A tryptophan on a loop of the target offers a broad, flat ring for a binder to lean against. Our target is a DinB-like domain-containing protein from the Terrabacteria group, and our binder is a 69-residue minibinder. All structures here are modeled, and all effects on binding are computed estimates, untested by experiment.

Target sequence: MQVNWHAEVSAQLTWYWDHVFRPSLEGLTDEEYLWEPVGNCWTVRPAGNGAFRCDWSWPTPTPPPFTTIAWRLCHLGANVMGIRANQHFGDGALTIEGIRWPGRAKDAVDFVEQAYRDWTSGVAALDEAGLARRSGYYEGPFSDQPLATLVLHVNREVVHHAAGIAQLRELYRDRRTIIPPPRPH

Starting binder: DDDDESKDAFEGWLELLKLIRKSGLSEEEADKLVRDFWKKIAKKFNAKNFERFISQFPLFNSRGDSPFL

A model of the two together, with the target as the first chain:
């Protein structure tokens, strides 16, 4: 039996997106998008003049901050797919500094959908020989890995963050019944 | 300490990417600079510290909470 590995690797993401992730974003409100269930979250915040910023620092704090739906969507739209698609398949001009961070749920869904289209159209234009080539210098210490490894990494990151978003949406739905911690005294 | 070396290496990486973007180098020339940079970083770190450092890069960070380039 012959396997079309380009098709299999591509379909892992596109099937998941179409049947699981994109439908799971229906009805997302701004309040849920920005919901901070615990203190000290990483999220999207106003930055003045109607602009927004996404929380980030290097090194990552210890313990790592809890991440909101907003942060996870923005991470998927910027780091995982958007900038990466522009680097590998576009002109390389899109940088983290150039991202217009979405402050509202509708804008975030549009943002991540555009990144998804840019990434998946680029991968669809490859063949198996393309997937076997090096990831290249944008991937830093992993520049010698096959581009297929990067494609599988992106698939994994989308599934990982989408599962986190789904869990947060369930928790938000039931937020009024969350069992509070015991009082200190 | 290890966190100061990690921060210096990360900032050096960001500066190298900016230089490559502005320089108009060929892909092959950029690849050589990037390999040379990471060879130097690998020599500076012991294996445990290097593995900890690179685990924060998004390609292989399975935690998914790292917002890197």
């Amino acid at each position: 039996m012959q396997v079309n590995w380009h098709a299999e690797v591509s379909a892992q993401l596109t099937w998941y997106w179409d049947h699981v992730f994109r439908p799971s974003l229906e009805g997302l409100t701004d309040e849920e998008y920005l919901w901070e269930p615990v203190g000290n979250c990483w999220t999207v915040r106003p930055a003045g003049n109607g602009a927004f910023r996404c929380d980030w620092s290097w090194p990552t704090p210890t313990p790592p901050p809890f991440t909101t739906i907003a942060w996870r969507l923005c991470h998927l739209g910027a780091n995982v797919m958007g900038i990466r698609a522009n680097q590998h398949f576009g002109d390389g001009a899109l940088t983290i500094e150039g991202i217009r961070w979405p402050g509202r749920a509708k804008d975030a869904v549009d943002f991540v959908e555009q990144a998804y289209r840019d990434w998946t159209s680029g991968v669809a234009a490859l063949d198996e020989a393309g997937l076997a080539r090096r990831s290249g210098y944008y991937e830093g210490p992993f520049s010698d890995q096959p581009l297929a490894t990067l494609v599988l990494h992106v698939n994994r990151e989308v599934v990982h963050h989408a599962a986190g978003i789904a869990q947060l949406r369930e928790l938000y739905r039931d937020r009024r019944t969350i069992i509070p911690p015991p009082r200190p005294h | 300490d290890d966190d100061d070396e990690s921060k210096d290496a990360f900032e050096g990486w960001l500066e190298l990417l900016k230089l490559i973007r502005k320089s108009g180098l060929s892909e092959e020339e950029a690849d050589k600079l990037v390999r040379d940079f990471w060879k130097k970083i690998a020599k500076k770190f012991n294996a445990k510290n290097f593995e900890r450092f690179i685990s924060q890069f998004p390609l292989f960070n399975s935690r998914g909470d790292s917002p890197f380039l």

That tryptophan is the target's Trp58, contacted by binder helices 1 and 3. Binder helix 2 lies along the target loop spanning Arg134 to Asp144. Each candidate adds binder mutations to the current lead, initially the starting design, and is compared with it.

Problem: Which way does predicted affinity move with Ser6→Met, Trp38→Phe and Asp65→Leu?

Solution: It stays put, so the lead stands. In helix 2, Phe38 covers target Gly140 and Pro141 as tryptophan did, while Met6 only grazes target Trp58. The binder shifts, and its loop residue Leu65 reaches target Trp56, but its Arg35 loses a salt bridge to target Asp144.

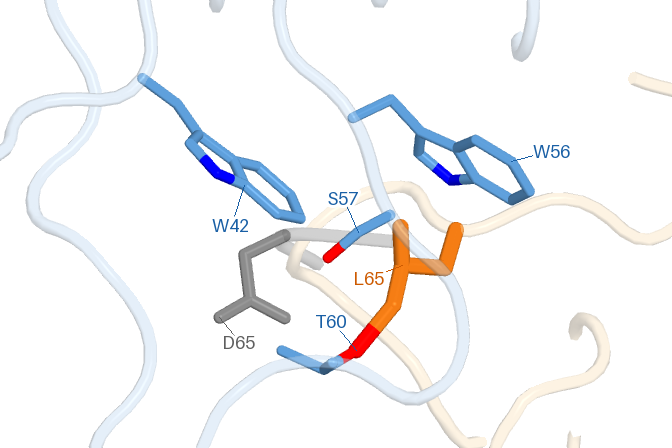
Asp65→Leu near target Trp56 and Thr60, with the old side chain gray, the new one orange and target residues blue. Only one of the repeated predictions is pictured each time, with dashes for its possible hydrogen bonds; the text goes by what most predictions agree on, which may be fewer bonds.

Problem: Are Leu59→Ile, Phe60→Gly and Asp65→Ile together neutral for predicted binding?

Solution: Yes, and none is kept. In helix 3, Ile59 settles against target Glu139, Phe142 and Leu150, perhaps making up for the ring that position 60 no longer lays on Phe142. Ile65 finds no steady partner.

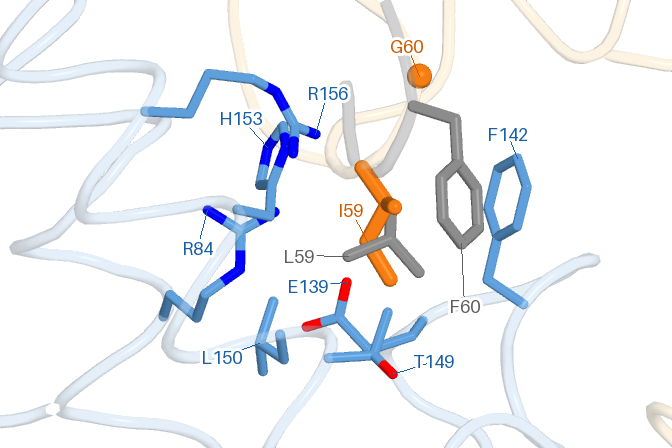
Leu59→Ile and Phe60→Gly near target Glu139, Phe142, Leu150 and Arg156.

Problem: Do Phe10→Val, Val34→Leu and Trp38→Phe make the modeled binder less effective?

Solution: Yes, and it has no reliable placement. Valine may be too short to replace Phe10 of helix 1 against target Trp56 and Trp58, or leucine may crowd target Tyr137 and Gly140. Phe38, tolerated earlier, is less suspect.

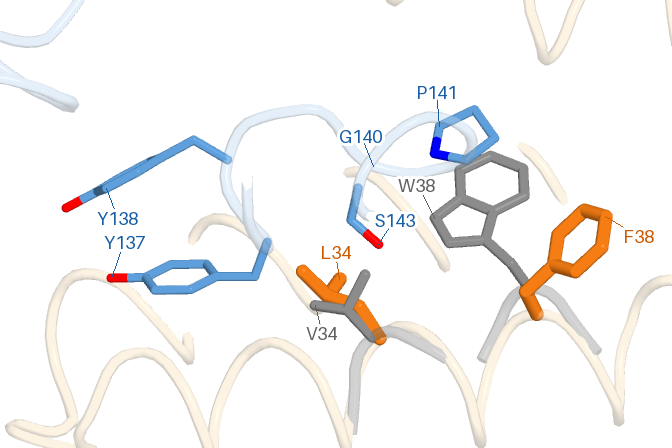
Val34→Leu and Trp38→Phe laid onto the earlier pose, near target Tyr137, Gly140 and Pro141.

Problem: Do Phe10→Trp, Val34→Ile and Pro67→Tyr reduce predicted binding?

Solution: Yes, and the model cannot settle on an arrangement. Loop residue Pro67 had no steady contact to lose. The other mutations enlarge side chains already resting on the target, so crowding is possible, though unproven.

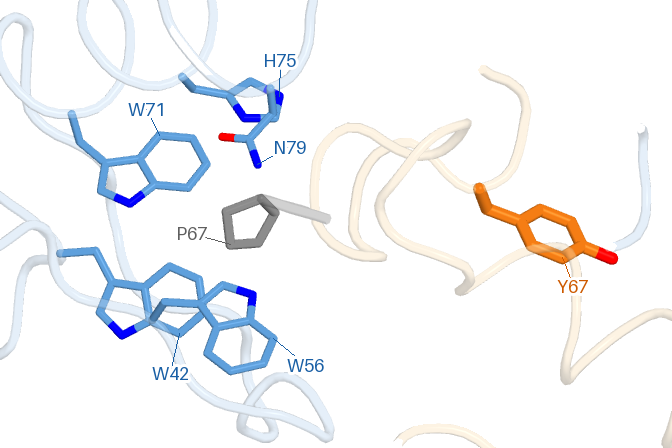
Pro67→Tyr laid onto the earlier pose, near target Trp56, Trp71 and His75.

Problem: Do Phe10→Leu, Phe57→Leu and Phe60→Gln strengthen or weaken the modeled complex?

Solution: Neither, and the lead is unchanged. Leu10 lets go of target Trp56, and Leu57 of target Trp58. Gln60 may compensate: its backbone hydrogen-bonds to target Arg84, and its side chain to the backbone of target Tyr138.

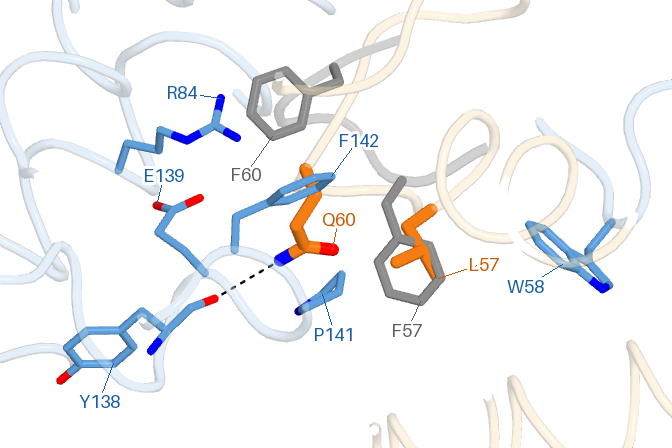
Phe60→Gln and Phe57→Leu near target Trp58, Arg84, Tyr138 and Pro141.

Problem: Are Arg35→Lys, Arg63→Asp and Phe68→Leu predicted to make the binder stickier?

Solution: No, it is likely unchanged, and we move on without them. Lys35 keeps both the salt bridge to target Asp144 and the unfavorable closeness to positively charged target Arg134. In a shifted pose, Asp63 gives up target Pro64, while the backbone of Leu68 hydrogen-bonds to target His75.

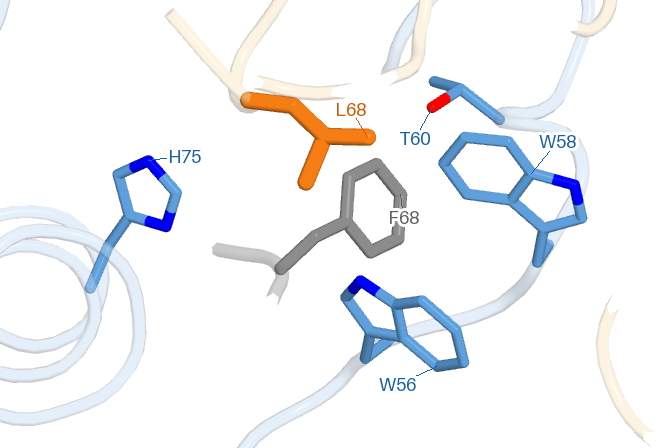
Phe68→Leu near target Trp56, Thr60 and His75.

Problem: Where does computed affinity go with Phe10→Trp, Ala30→His and Trp38→Gln?

Solution: Sharply downward, leaving no dependable pose. Histidine adds bulk where alanine met target Tyr137, glutamine removes the ring over target Gly140 and Pro141, and tryptophan again enlarges position 10. Any of these could be responsible.

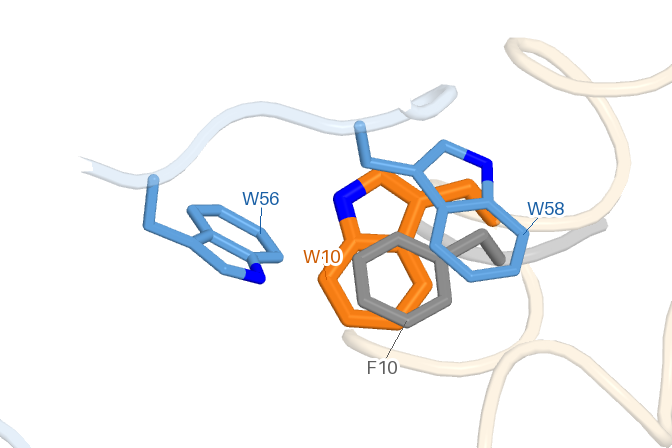
Phe10→Trp laid onto the earlier pose, beside target Trp56 and Trp58.

Problem: Is the combination Leu17→Val, Arg21→Tyr and Phe60→Tyr neutral in the prediction?

Solution: No, it is severely detrimental, and the binder's placement becomes uncertain. Leu17 and Arg21 of helix 1 only brushed the target, and Phe60, beside target Phe142, has tolerated bigger changes. The old contacts do not explain this drop.

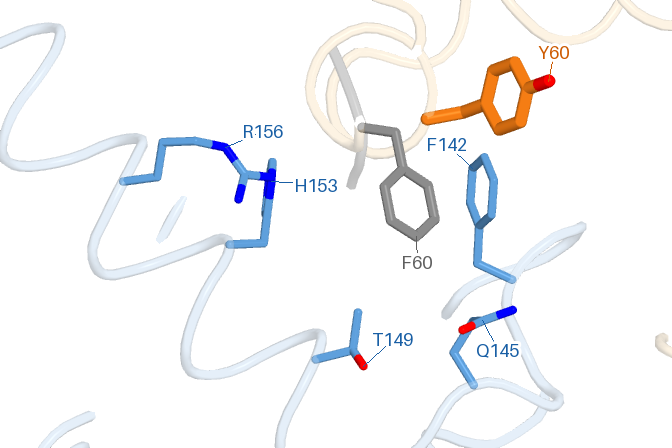
Phe60→Tyr laid onto the earlier pose, near target Phe142, His153 and Arg156.

Problem: Do Asp31→Asn, Trp38→Phe and Asp65→Leu render the binder less effective in the model?

Solution: No, more effective, and this becomes the current lead. Asn31 keeps a hydrogen bond to the backbone of target Tyr137 but surrenders the salt bridge to target Arg134. Phe38 preserves tryptophan's contacts, and Leu65 has no steady partner. Elsewhere, binder Leu17 closes on target Tyr137 and binder Phe60 on target His153, which may help. Our first candidate shared Phe38 and Leu65, but it also altered Ser6, so Asn31 cannot take sole credit.

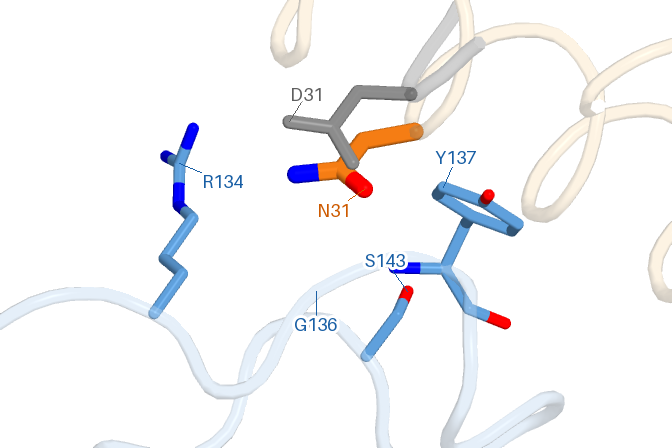
Asp31→Asn near target Arg134, Gly136 and Tyr137.

Problem: Do Trp13→Leu, Arg35→His and Pro67→Ile reduce computed binding?

Solution: Yes, so they are dropped. In helix 1, Leu13 no longer reaches target Gly140, and in helix 2, His35 forfeits the salt bridge to target Asp144. The binder shifts and Ile67 meets target Tyr138 and Gly140, apparently too little recompense.

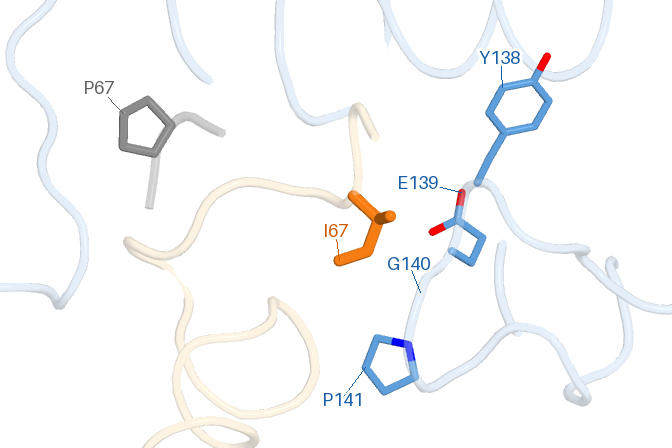
Pro67→Ile near target Tyr138 and Gly140.

Problem: Do Ser6→Glu, Phe10→Leu and Leu59→Ile strengthen or weaken the predicted complex?

Solution: They weaken it. In the current lead, Ser6 hydrogen-bonds to target Trp58; glutamate does not. Leu10 loses target Trp56, and Ile59 trades target Arg84 and His153 for Phe142 and Arg156. Those two mutations appeared in neutral candidates, which casts suspicion on Glu6, although the background has since changed.

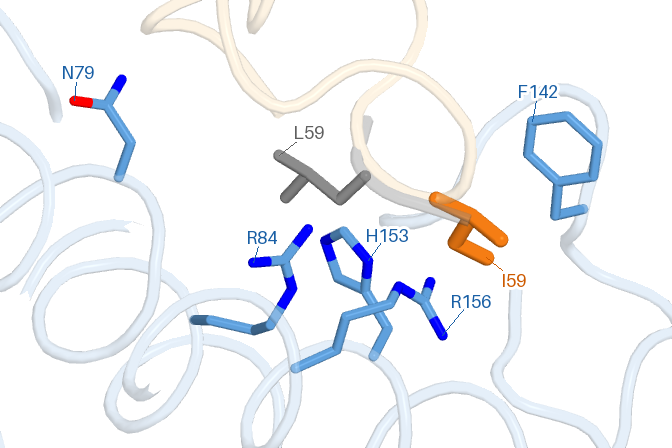
Leu59→Ile near target Arg84, Phe142, His153 and Arg156.

Problem: Should we expect a stickier binder from Ala30→Leu, Asn31→Arg and Gln56→Met?

Solution: No, a far less sticky one, with no trustworthy pose. Leu30 may crowd target Tyr137, and Arg31 would put positive charge near target Arg134. In helix 3, methionine cannot reproduce the side-chain hydrogen bonds of Gln56 to target Thr60.

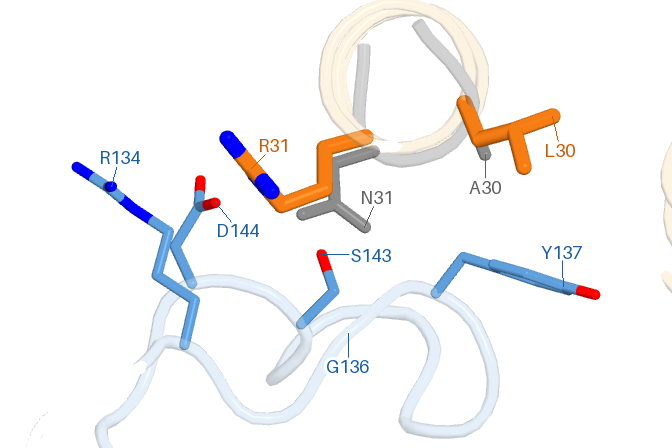
Asn31→Arg and Ala30→Leu near target Arg134 and Tyr137.

Problem: In which direction do Phe10→His, Phe38→Leu and Leu59→Val move modeled affinity?

Solution: Downward. His10 still touches target Trp56 and Trp58, though with a more polar ring. Leu38 holds target Pro141 but loses Gly140, and Val59 leaves target Arg84 and His153 for Phe142 as the pose shifts. Thinner hydrophobic coverage may be the cost.

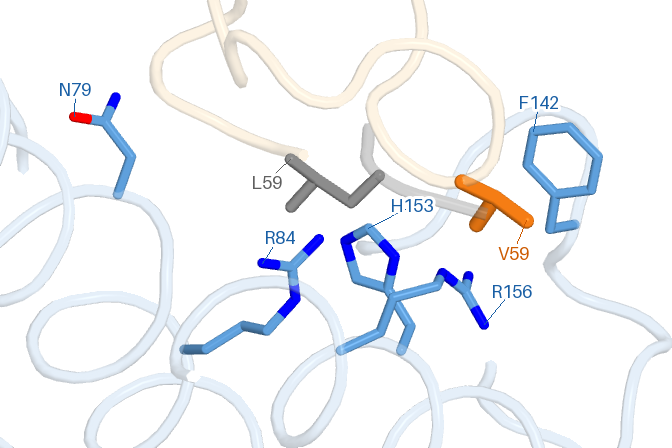
Leu59→Val near target Arg84, Phe142 and His153.

Problem: Are Lys7→Met, Arg35→Ser and Phe68→Met neutral for predicted binding?

Solution: No, they are detrimental. Met7 gains contact with target Trp58, while Met68 merely skims the target. Ser35 removes the charge conflict with target Arg134 but also the salt bridge to target Asp144, suggesting that relieving repulsion is not enough.

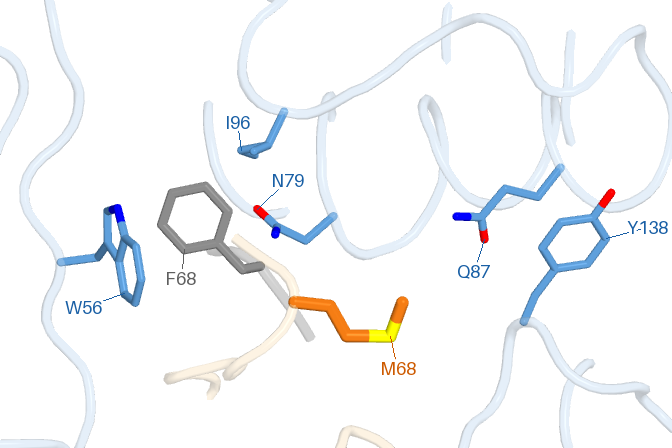
Phe68→Met near target Gln87, Ile96 and Tyr138.

Problem: Do Val34→Ile, Phe60→Met and Ser62→Arg leave a less effective binder in the model?

Solution: Yes, less effective. Ile34 retains valine's contacts, and Arg62 finds nothing steady. Met60 keeps target Phe142 but loses Leu150 and His153, which may matter in this lead, even though the starting design tolerated losing the ring.

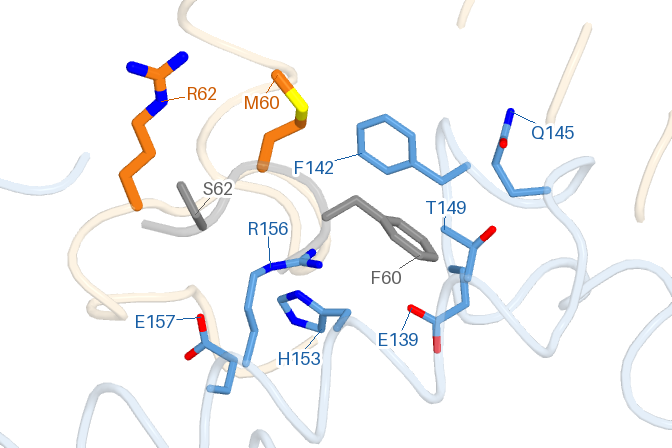
Phe60→Met and Ser62→Arg near target Phe142, His153 and Glu157.

Problem: Do Trp13→Tyr, Ala30→Gly and Arg35→Asp reduce predicted binding?

Solution: No, they increase it, giving a new current lead. Tyr13 still lies on target Gly140, and its hydroxyl now hydrogen-bonds to the backbone of target Tyr137, Tyr138 and Gly140. Asp35 turns repulsion from target Arg134 into a salt bridge and hydrogen-bonds to target Ser143. Gly30 hardly reaches target Tyr137, and a shift brings binder Arg21 onto target Asp91 through Ala93. Better polar pairing is a plausible cause, but no mutation is tested alone.

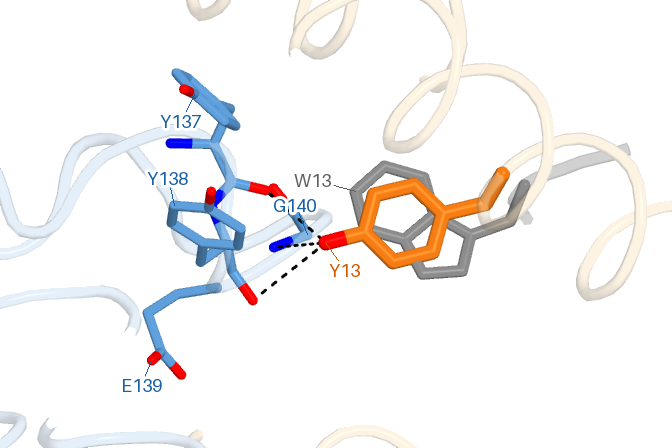
Trp13→Tyr beside target Tyr137, Tyr138 and Gly140.

Problem: Do Ser23→Glu, Pro58→Ala and Leu59→Asp strengthen or weaken the computed complex?

Solution: They strengthen it, and all are carried into the current lead. Glu23 has no steady contact, Ala58 leaves target His153, and Asp59 abandons a largely hydrophobic patch around target Phe142. These losses do not explain a gain. The binder does shift, however, and its Phe60 moves from target Phe142 to Trp58, possibly a better seat.

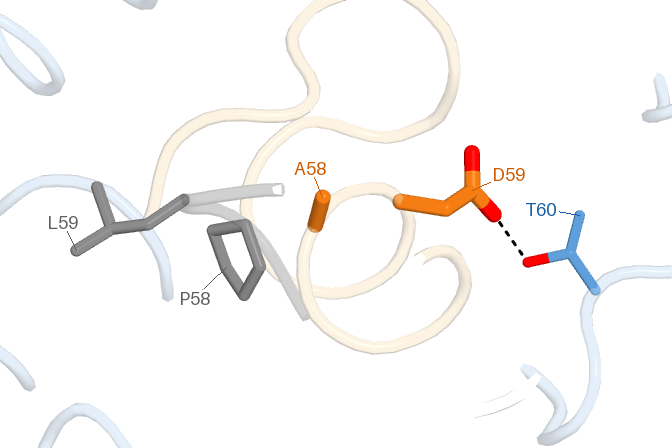
Leu59→Asp and Pro58→Ala near target Thr60.

Problem: Are Ser6→Val, Pro67→Tyr and Leu69→Asn expected to make the binder stickier?

Solution: No, likely less sticky, so the lead stands. Val6 touches target Pro59 but, lacking serine's hydroxyl, loses the hydrogen bonds to target Trp58. Tyr67 and Asn69 contribute almost no contact, so the lost bonds are a reasonable suspect.

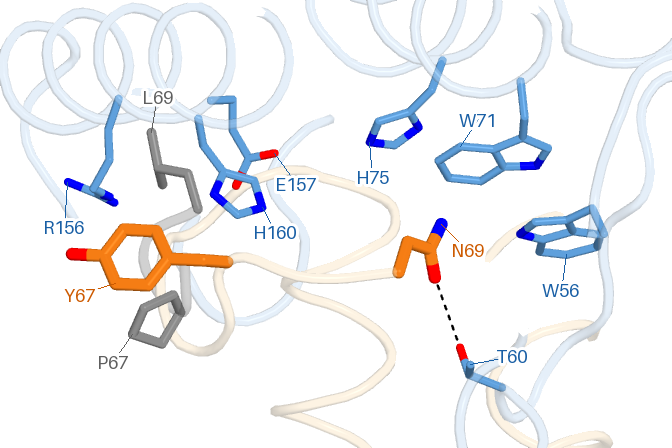
Pro67→Tyr and Leu69→Asn near target Trp71, His75 and Arg156.

The best design overall carries Trp13→Tyr, Ser23→Glu, Ala30→Gly, Asp31→Asn, Arg35→Asp, Trp38→Phe, Pro58→Ala, Leu59→Asp and Asp65→Leu. It is predicted to bind far better than the start, through a confidently modeled interface.

Final binder: DDDDESKDAFEGYLELLKLIRKEGLSEEEGNKLVDDFFKKIAKKFNAKNFERFISQFADFNSRGLSPFL

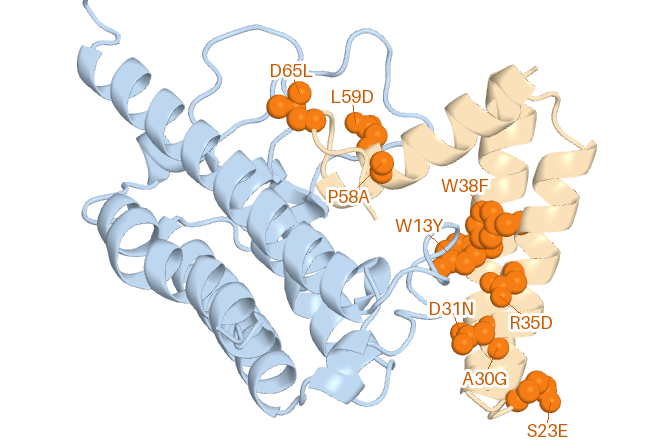
The whole final complex, with the target pale blue, the binder pale orange and side chains that differ from the start as orange spheres.

What, then, does this target want? Around its Trp58 and neighboring Trp56, the predictions favor binder phenylalanines at 10, 53, 57 and 60, with Ser6 and Gln56 supplying hydrogen bonds to target Trp58 and Thr60. Along the target's Tyr137 to Pro141 stretch, they favor hydrophobic cover from binder Leu17, Ile20, Val34, Phe38 and Ile54, with Tyr13 and Asn31 bonding to the backbone. Facing target Arg134, they favor an acid at binder position 35.

The predictions lean against bulk at binder position 30, arginine at 31, tryptophan or valine at 10, and losing the ring at 13 or 38. Because the mutations come in groups, each of these preferences remains an inference.